# Recognizing a loop-rich site on a DUF411 protein

A surface built largely from loops poses a mixed chemical problem: it exposes backbone groups that can hydrogen-bond, nonpolar side chains that can be buried, and charges that are costly to strip of water. The target here, a DUF411 domain-containing protein from Acetobacteraceae, presents all three to a 63-residue helical minibinder.

Target sequence: MPHLSRRHALALVPAIAASAVFPTRARAAGTALQVLRSPGCGCCEGWAEHLRAAGFSVTVRDSVDLDADRRAAGVPDDLAGCHTGLTADGRFVVEGHVPAFAVRRFLDAPGTWRGIAVPDMPIGSPGMEVPGTAPRPYTVYVFAADGRSEAFVRARGDRPA

Starting binder: DDYYYDAYREMKEIFYRYIKRLKKMKGLSKEEKRRKYERMRNMFKSFMQWYRRKMRMRRRRRR

Modelled complex:
């Protein structure tokens, strides 16, 4: 004798996509950086403005001993800049006049690197602009906690070269 | 060869060349010229602090 049993009725709930258009809340500040400088050093203000215009949240404070703080952050001596930035969680270092595009590219895919650096103070890098003087090309480096470093990207002014 | 001293001399020349041009610039108010001067002066002071720090680091390594 064939048995006809009623199959489980699948209750098809129509998915009413209530397109509630919520006002887009302005994003809170982007990636947060804590930047250490020597007291009285004004070199980082132009750099901080550049990063803020690119969406970073930058707090600058004085360091009692910037050389010690830089070394504790793991920056190799030959990559030292004029100020030392750390992401708020302390995982990544941004040393010197690094252009915002390079900071963002690095943070999007940091791999095993400790940080990113621009040694010295290259003319035309963010915060080092002199009207009427051509920006000079420079290298942005990445570095590991063990002191290894390598070229990451070439830049001129605030753009890729 | 003193790389840092050469960089210091270059920055000094760039700074003074800019200030000379700024004094001759037309179409700027006194306040605009003052603001541009102070920005450039602050940049040069920051460069001088960096240069002095590098010179101290070299002296300590030589000892």
């Amino acid at each position: 004798m064939p048995h006809l049993s009623r199959r489980h009725a699948l209750a098809l709930v129509p998915a009413i996509a209530a397109s509630a258009v919520f006002p887009t809340r302005a994003r809170a500040a982007g990636t947060a950086l804590q930047v250490l400088r020597s007291p009285g050093c004004g070199c980082c203000e132009g750099w901080a403005e550049h990063l803020r215009a690119a969406g970073f949240s930058v707090t600058v404070r004085d360091s009692v001993d910037l050389d010690a703080d830089r070394r504790a952050a793991g920056v190799p001596d030959d990559l030292a800049g004029c100020h030392t930035g750390l992401t708020a969680d302390g995982r990544f270092v941004v040393e010197g006049h690094v252009p915002a595009f390079a900071v963002r590219r690095f943070l999007d895919a940091p791999g095993t690197w400790r940080g990113i650096a621009v040694p010295d103070m290259p003319i035309g890098s963010p915060g080092m602009e002199v009207p009427g003087t051509a920006p000079r090309p420079y290298t942005v480096y990445v570095f590991a906690a063990d002191g290894r470093s390598e070229a990451f990207v070439r830049a001129r002014g605030d753009r890729p070269a | 060869d003193d790389y840092y001293y050469d960089a210091y001399r270059e920055m000094k020349e760039i700074f003074y060349r800019y200030i000379k041009r700024l004094k001759k610039m037309k179409g700027l108010s006194k306040e605009e010229k003052r603001r541009k001067y102070e920005r450039m002066r602050n940049m040069f002071k920051s460069f001088m602090q960096w240069y002095r720090r590098k010179m101290r680091m070299r002296r300590r390594r030589r000892r």

The binder's first helix lies along target I123, V130 and P131, while its second runs past target C43, M121 and M128. Each variant is made from the incumbent, the best design so far, and changes always refer to binder residues. All structures and effects on binding are computational judgments, not measurements.

## 1. R17S/M43H

Binder R17, in the first helix, grazes target T133; M43, in the second, rests against target M128, E129 and V130. For this variant, predicted affinity declines sharply. No reliable pose emerges, so new contacts cannot be read. A polar imidazole may substitute poorly for flexible methionine on this largely nonpolar patch.

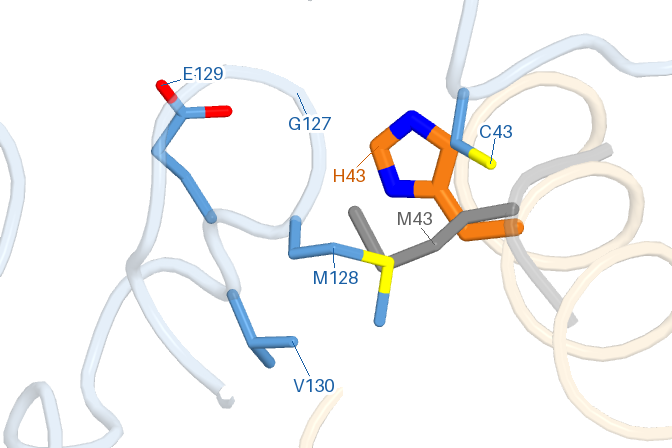
M43H beside target M128, E129 and V130, with the old side chain gray, the new one orange and target residues blue. Only one of the repeated predictions is pictured each time, with dashes for its possible hydrogen bonds; only those that persist from model to model count as bonds in the text.

## 2. E10Y/R21Y

In the first helix, E10 lies against target I123 and forms a salt bridge with R136, while R21 hydrogen-bonds to the backbone of target P131. Built from the incumbent, the variant is predicted to be much the weaker binder. Its placement is uncertain. Tyrosine cannot form the salt bridge and may not reproduce arginine's hydrogen bond; either loss could matter.

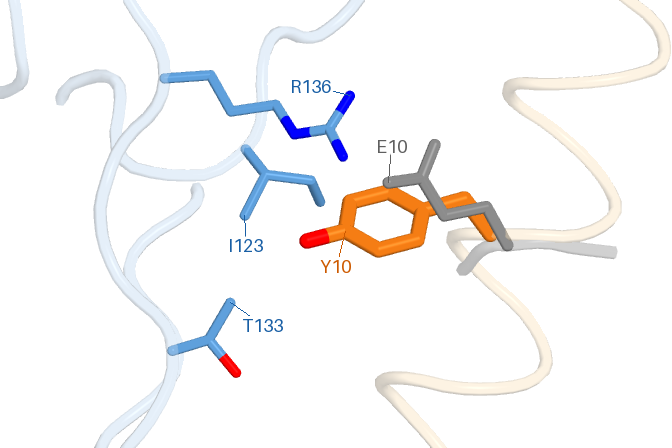
E10Y with target I123, T133 and R136.

## 3. M43Y/F47W

Binder M43 covers target M128, E129 and V130, and F47, a turn along, contacts target M121. In the modelled complex, the variant binds less favorably than the incumbent. Y43 lies against target G42 and C43 instead, and W47 touches M121 and M128. Binder W50 gains target A80 and G81, but S46 loses C43. The larger rings seem to displace useful contacts.

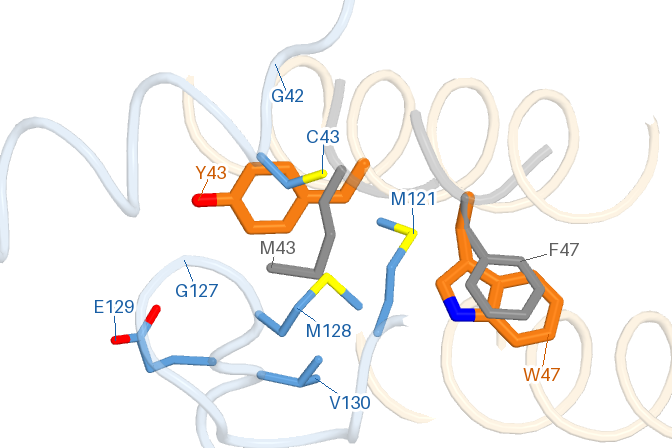
M43Y/F47W with target G42, C43, M121, M128 and V130.

## 4. Y18F/Q49S

Y18, in the first helix, lies over target V130 and P131; Q49, in the second, hydrogen-bonds to the backbone of target C41. Predicted affinity falls. F18 keeps only P131, and S49 makes no lasting contact, probably being too short. New contacts from binder R53 to target R70 and binder M57 to target D77 apparently do not compensate.

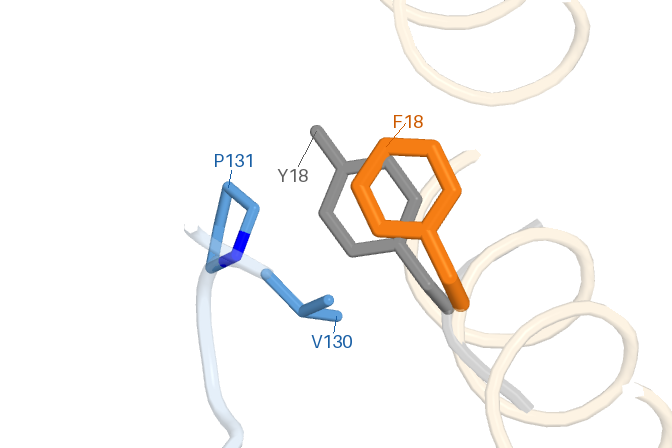
Y18F with target V130 and P131.

## 5. Y18N/R21Y

These changes replace the ring covering target V130 and P131 and the arginine bonded to the P131 backbone. The variant is expected to bind far more weakly than the incumbent. It has no dependable pose, perhaps because both holds on this stretch of loop are disturbed at once.

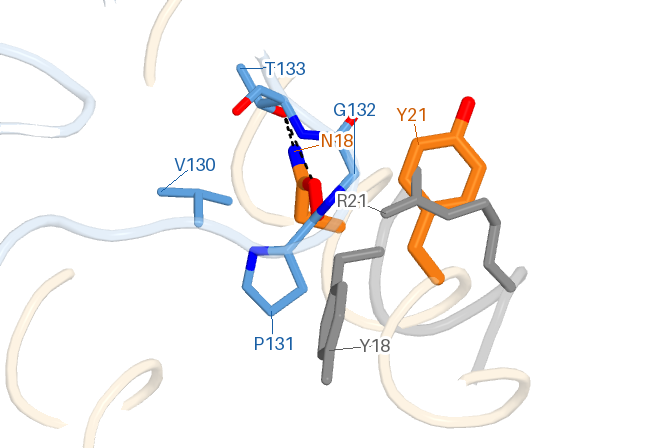
Y18N/R21Y with target V130, P131, G132 and T133.

## 6. E10L/I14Q

Binder E10 pairs with target R136 and touches I123; I14 nestles against target I123 and V130. Modelled binding is much less favorable. L10 retains I123 but loses the salt bridge. Q14 keeps V130 and hydrogen-bonds to T133, yet leaves I123, while binder Y18 and M43 both lose V130. One new hydrogen bond seems poor payment for a lost ion pair and looser packing.

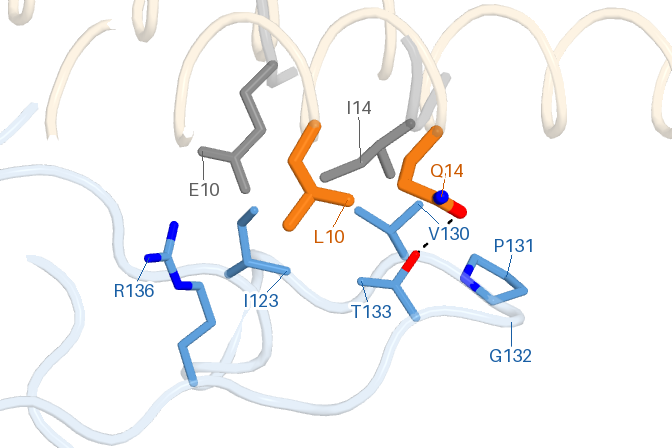
E10L/I14Q with target I123, V130, T133 and R136.

## 7. E10V/R21Y

Valine replaces the acid paired with target R136, and tyrosine replaces the donor to the target P131 backbone. Computed affinity drops steeply, and the binder finds no trustworthy position. R21Y has accompanied such a collapse each time, but always with another change at the interface, so its share is unresolved.

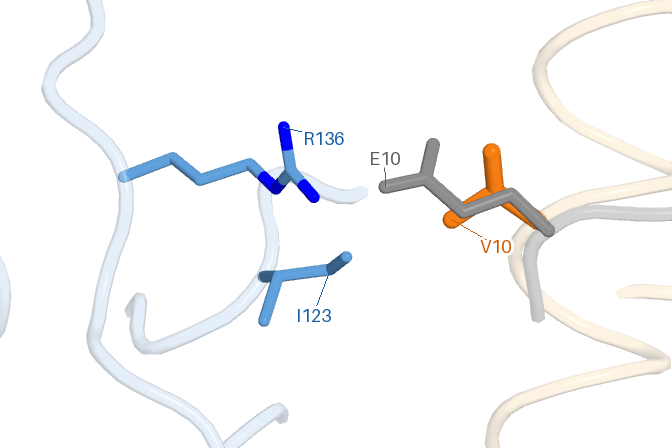
E10V with target I123 and R136.

## 8. R17S/S46D

Binder R17 brushes target T133. S46, in the second helix, touches target C43 and hydrogen-bonds to the G42 and C43 backbone. The variant is predicted to be neither stronger nor weaker, and the incumbent stays. S17 makes no persistent contact; D46 touches C41 and C43 and keeps the C43 hydrogen bond. A short polar side chain appears sufficient here. The tolerance of R17S also points toward M43H as the trouble in variant 1.

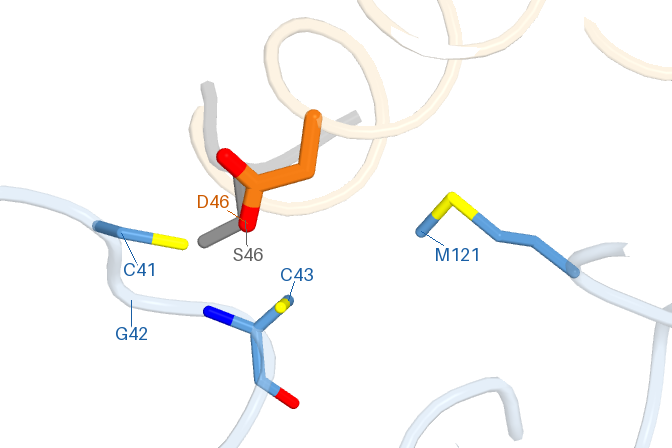
S46D with target C41, G42 and C43.

## 9. E10I/R53K

Binder E10 meets target I123 and R136. R53, in the second helix, hydrogen-bonds to target S38 and forms a salt bridge with D67. In the model, the variant binds less favorably. I10 only skims I123 and R136. K53 keeps D67 but loses S38 and sits near the like-charged R70. The lost polar bonds plausibly outweigh a new salt bridge from binder K54 to target D120.

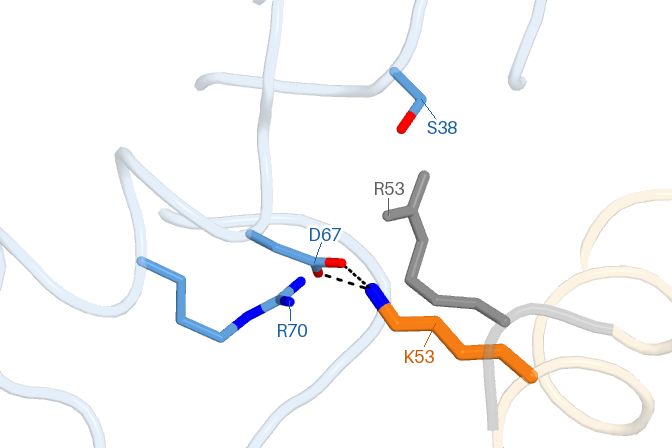
R53K with target S38, D67 and R70.

## 10. Y18F/R39I

Binder Y18 spans target V130 and P131, while R39, in the second helix, just reaches target E49. Predicted affinity declines. I39 has no stable contact, binder M57 gains target D77, and F18 again holds P131 alone. The repetition suggests that tyrosine's hydroxyl helps seat the ring, although the contacts do not show how.

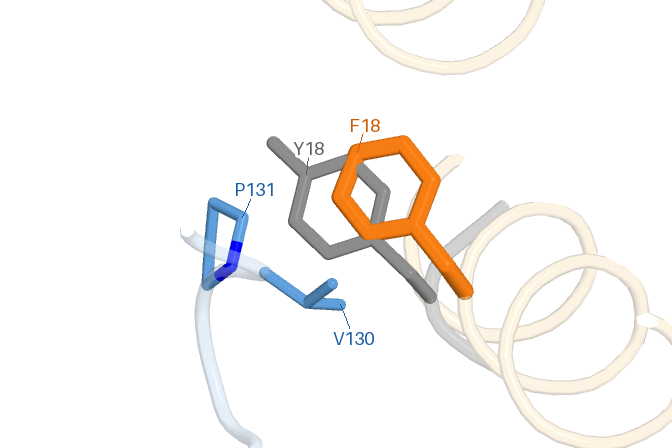
Y18F with target V130 and P131.

## 11. Y3F/Y18E

Binder Y3, near the start of the first helix, hydrogen-bonds to target D120; Y18 covers target V130 and P131. This variant is computed to be the weaker binder. F3 touches D120 but lacks the hydroxyl to bond with it, and E18 hardly reaches P131. Binder R17 gains a hydrogen bond to target T133 as R21 loses its bond to P131. A carboxylate is probably ill suited to covering valine and proline.

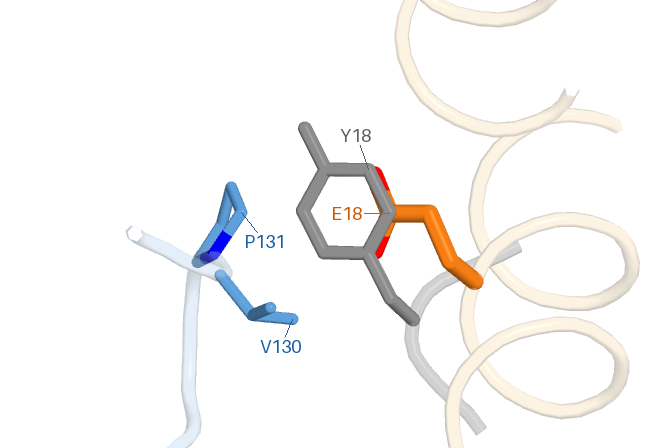
Y18E with target V130 and P131.

## 12. E10D/R61K

Binder E10 contacts target I123 and pairs with R136; R61, near the C-terminus, has no regular partner. The modelled complex is more favorable, and this variant becomes the incumbent, carrying both changes forward. D10 gives up I123 but keeps the salt bridge, K61 grazes target D77, and binder W50 gains a hydrogen bond to the target P119 backbone. The shorter acid may let the helices settle better, though neither change is tested alone.

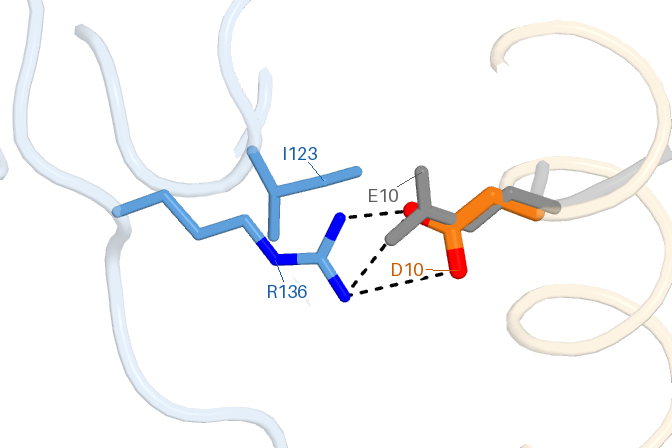
E10D with target I123 and R136.

## 13. D10N/Q49E

In the new incumbent, D10 pairs with target R136, and Q49 only skirts target S38 through C41. For this variant, expected affinity decreases. N10 merely brushes I123 and R136, E49 has no lasting partner, and binder W50 loses its bond to target P119. Asparagine is nearly the shape of aspartate, which suggests that charge matters at position 10.

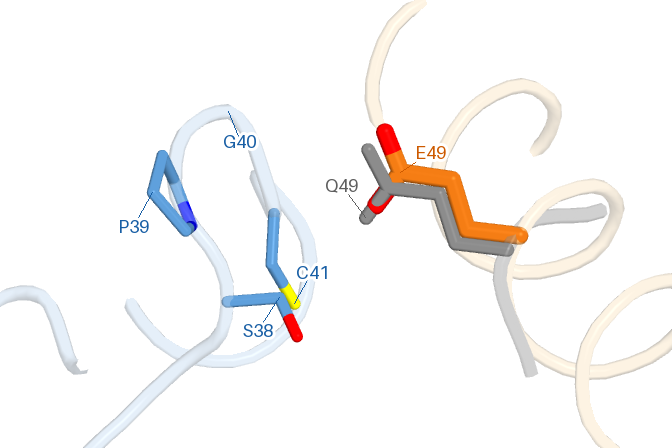
Q49E with target S38, P39, G40 and C41.

## 14. I14M/Q49E

Binder I14 now contacts target I123, V130 and T133, while Q49 lightly touches the target's S38–C41 stretch. The variant is predicted to bind far more weakly. M14 keeps I123 and T133 but loses V130, and E49 just grazes S38. Binder M43 also loses V130, and W50 its P119 bond. A longer, unbranched side chain may fit poorly between these target residues.

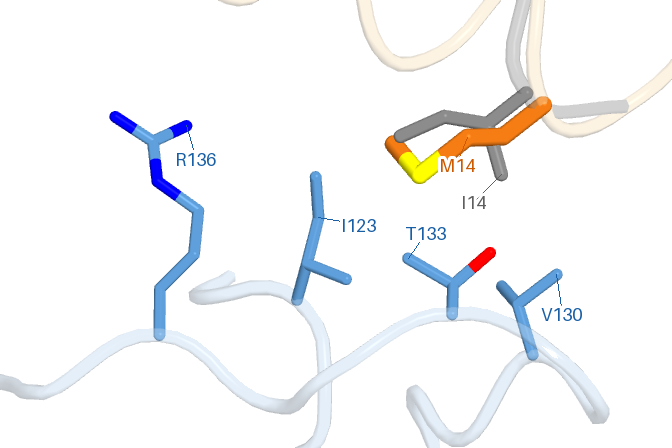
I14M with target I123, V130 and T133.

## 15. F47I/Q49E

Binder F47 lies against target M121, and Q49 sits at the fringe of target S38–C41. Modelled binding is about as favorable as the incumbent's, so neither change is kept. I47 reaches M121 and M128, while E49 makes no consistent contact. Elsewhere contacts are traded: binder F44 replaces M43 against target V130, and binder S46 bonds to target G40 instead of C43. Position 47 seems not to require a ring. Unless F47I masks a cost, Q49E is fairly harmless, implicating its partners in variants 13 and 14.

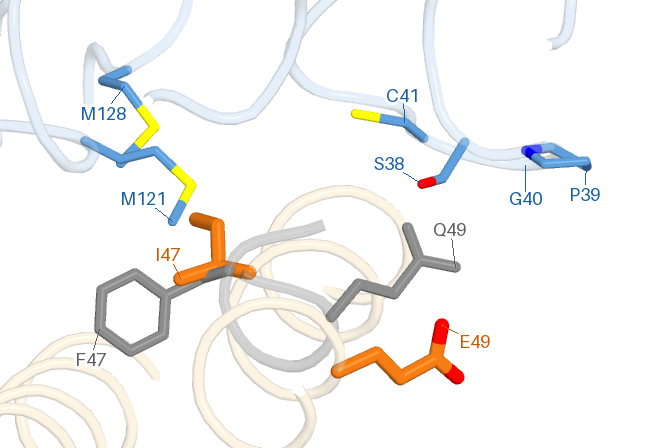
F47I/Q49E with target S38, C41, M121 and M128.

## 16. D10W/K54Y

Binder D10 forms the salt bridge with target R136; K54, in the second helix, hydrogen-bonds to the target A80 backbone. Predicted affinity falls sharply, and no credible pose is found. Bulky aromatics at these two polar contacts may sacrifice bonds and add crowding.

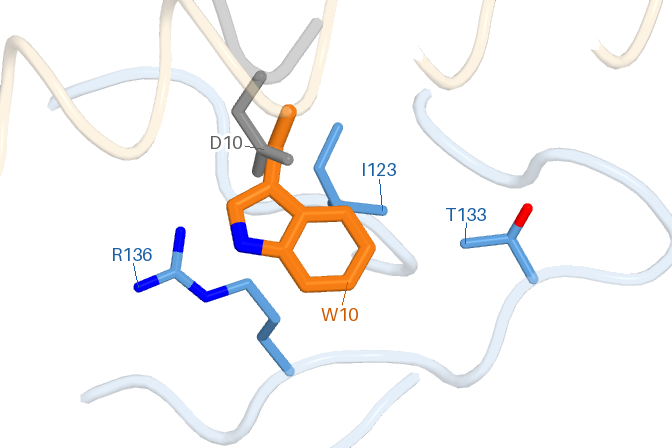
D10W with target I123, T133 and R136.

## 17. I14L/R39K

Binder I14 sits among target I123, V130 and T133, and in this incumbent R39 forms a salt bridge with target E49. The variant is the weaker binder by prediction. K39 loses that pairing, and both L14 and binder Y18 lose V130. Binder W50 gives up its P119 bond, although K54 pairs with target D120. Leucine matches isoleucine in size but branches farther from the backbone, so shape may be what counts.

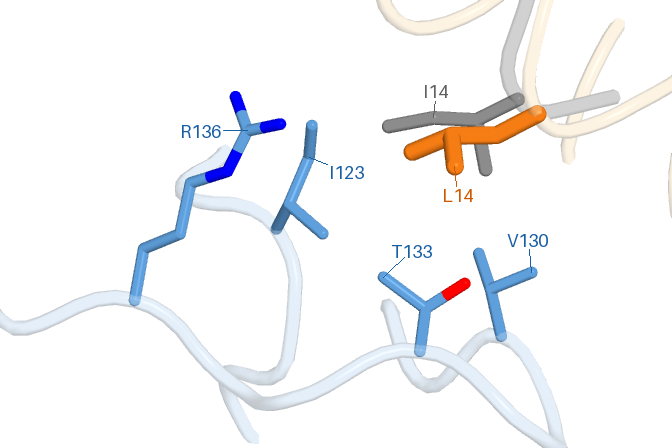
I14L with target I123, V130 and T133.

## 18. R21N/S46L

Both original residues hydrogen-bond to target backbone: R21 at P131, and S46 at G42 and C43. Computed binding is far less favorable, with no well-defined pose. Asparagine may lack the reach of arginine, while leucine, unlike serine or aspartate, offers no side-chain hydrogen bond.

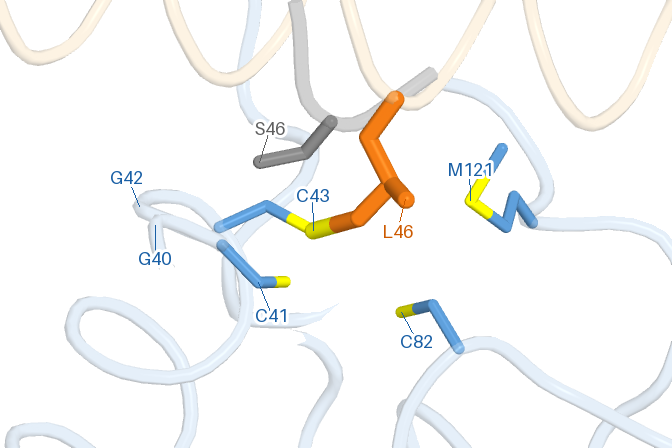
S46L with target C41, G42, C43 and M121.

## 19. I14T/M40Q

Binder I14 contacts target I123, V130 and T133; M40, in the second helix, touches target V130. Predicted affinity improves, and the variant becomes the incumbent with both changes. T14 preserves isoleucine's contacts, probably because it too branches at the β-carbon. Q40 keeps V130 and adds a hydrogen bond to the target E129 backbone. Their separate contributions are unknown.

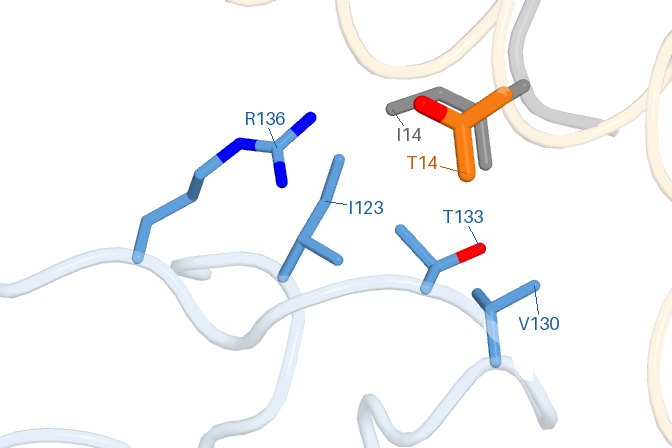
I14T with target I123, V130 and T133.

## What the target asks of a binder

The best design is variant 19, which carries E10D/I14T/M40Q/R61K. It has a confidently modelled interface and is predicted to bind far better than the start.

Final binder: DDYYYDAYRDMKETFYRYIKRLKKMKGLSKEEKRRKYERQRNMFKSFMQWYRRKMRMRRRKRR

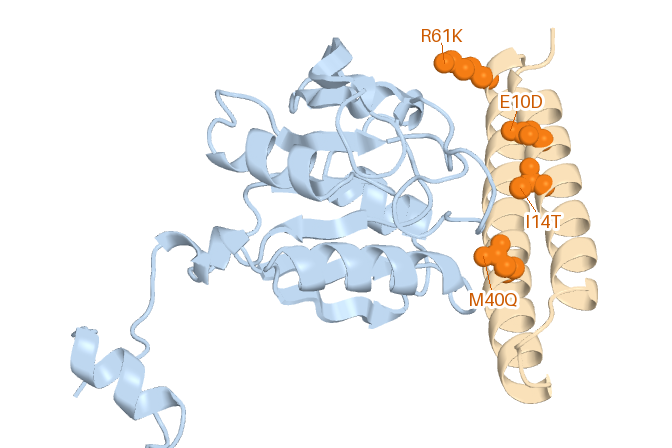
The final complex, with the target pale blue, the binder pale orange and side chains that differ from the start as orange spheres.

Because changes came in pairs, preferences at single positions are inferences. On the first helix, the predictions favor an acid at position 10 facing target R136, with aspartate in the best design, and a β-branched residue at 14 against target I123, V130 and T133. They also favor keeping binder Y18 and R21 at target P131. Binder Y3 bonds to target D120, and M11 covers target I123.

On the second helix, they favor glutamine at 40 for the target E129 backbone, methionine at 43, a short polar residue at 46 beside target C43, and phenylalanine or isoleucine at 47 against target M121 and M128. Binder W50, R53 and K54 add hydrogen bonds to the backbone of target P119, G81 and A80, respectively. Positions 17 and 49 appear more forgiving.

The predictions argue against neutralizing position 10, placing leucine, methionine or glutamine at 14, putting rings at 43, or trading the polar residues at 21 and 46 for bulky, less polar ones. Above all, they favor keeping target V130 well covered while polar side chains meet the exposed backbone of the surrounding loops.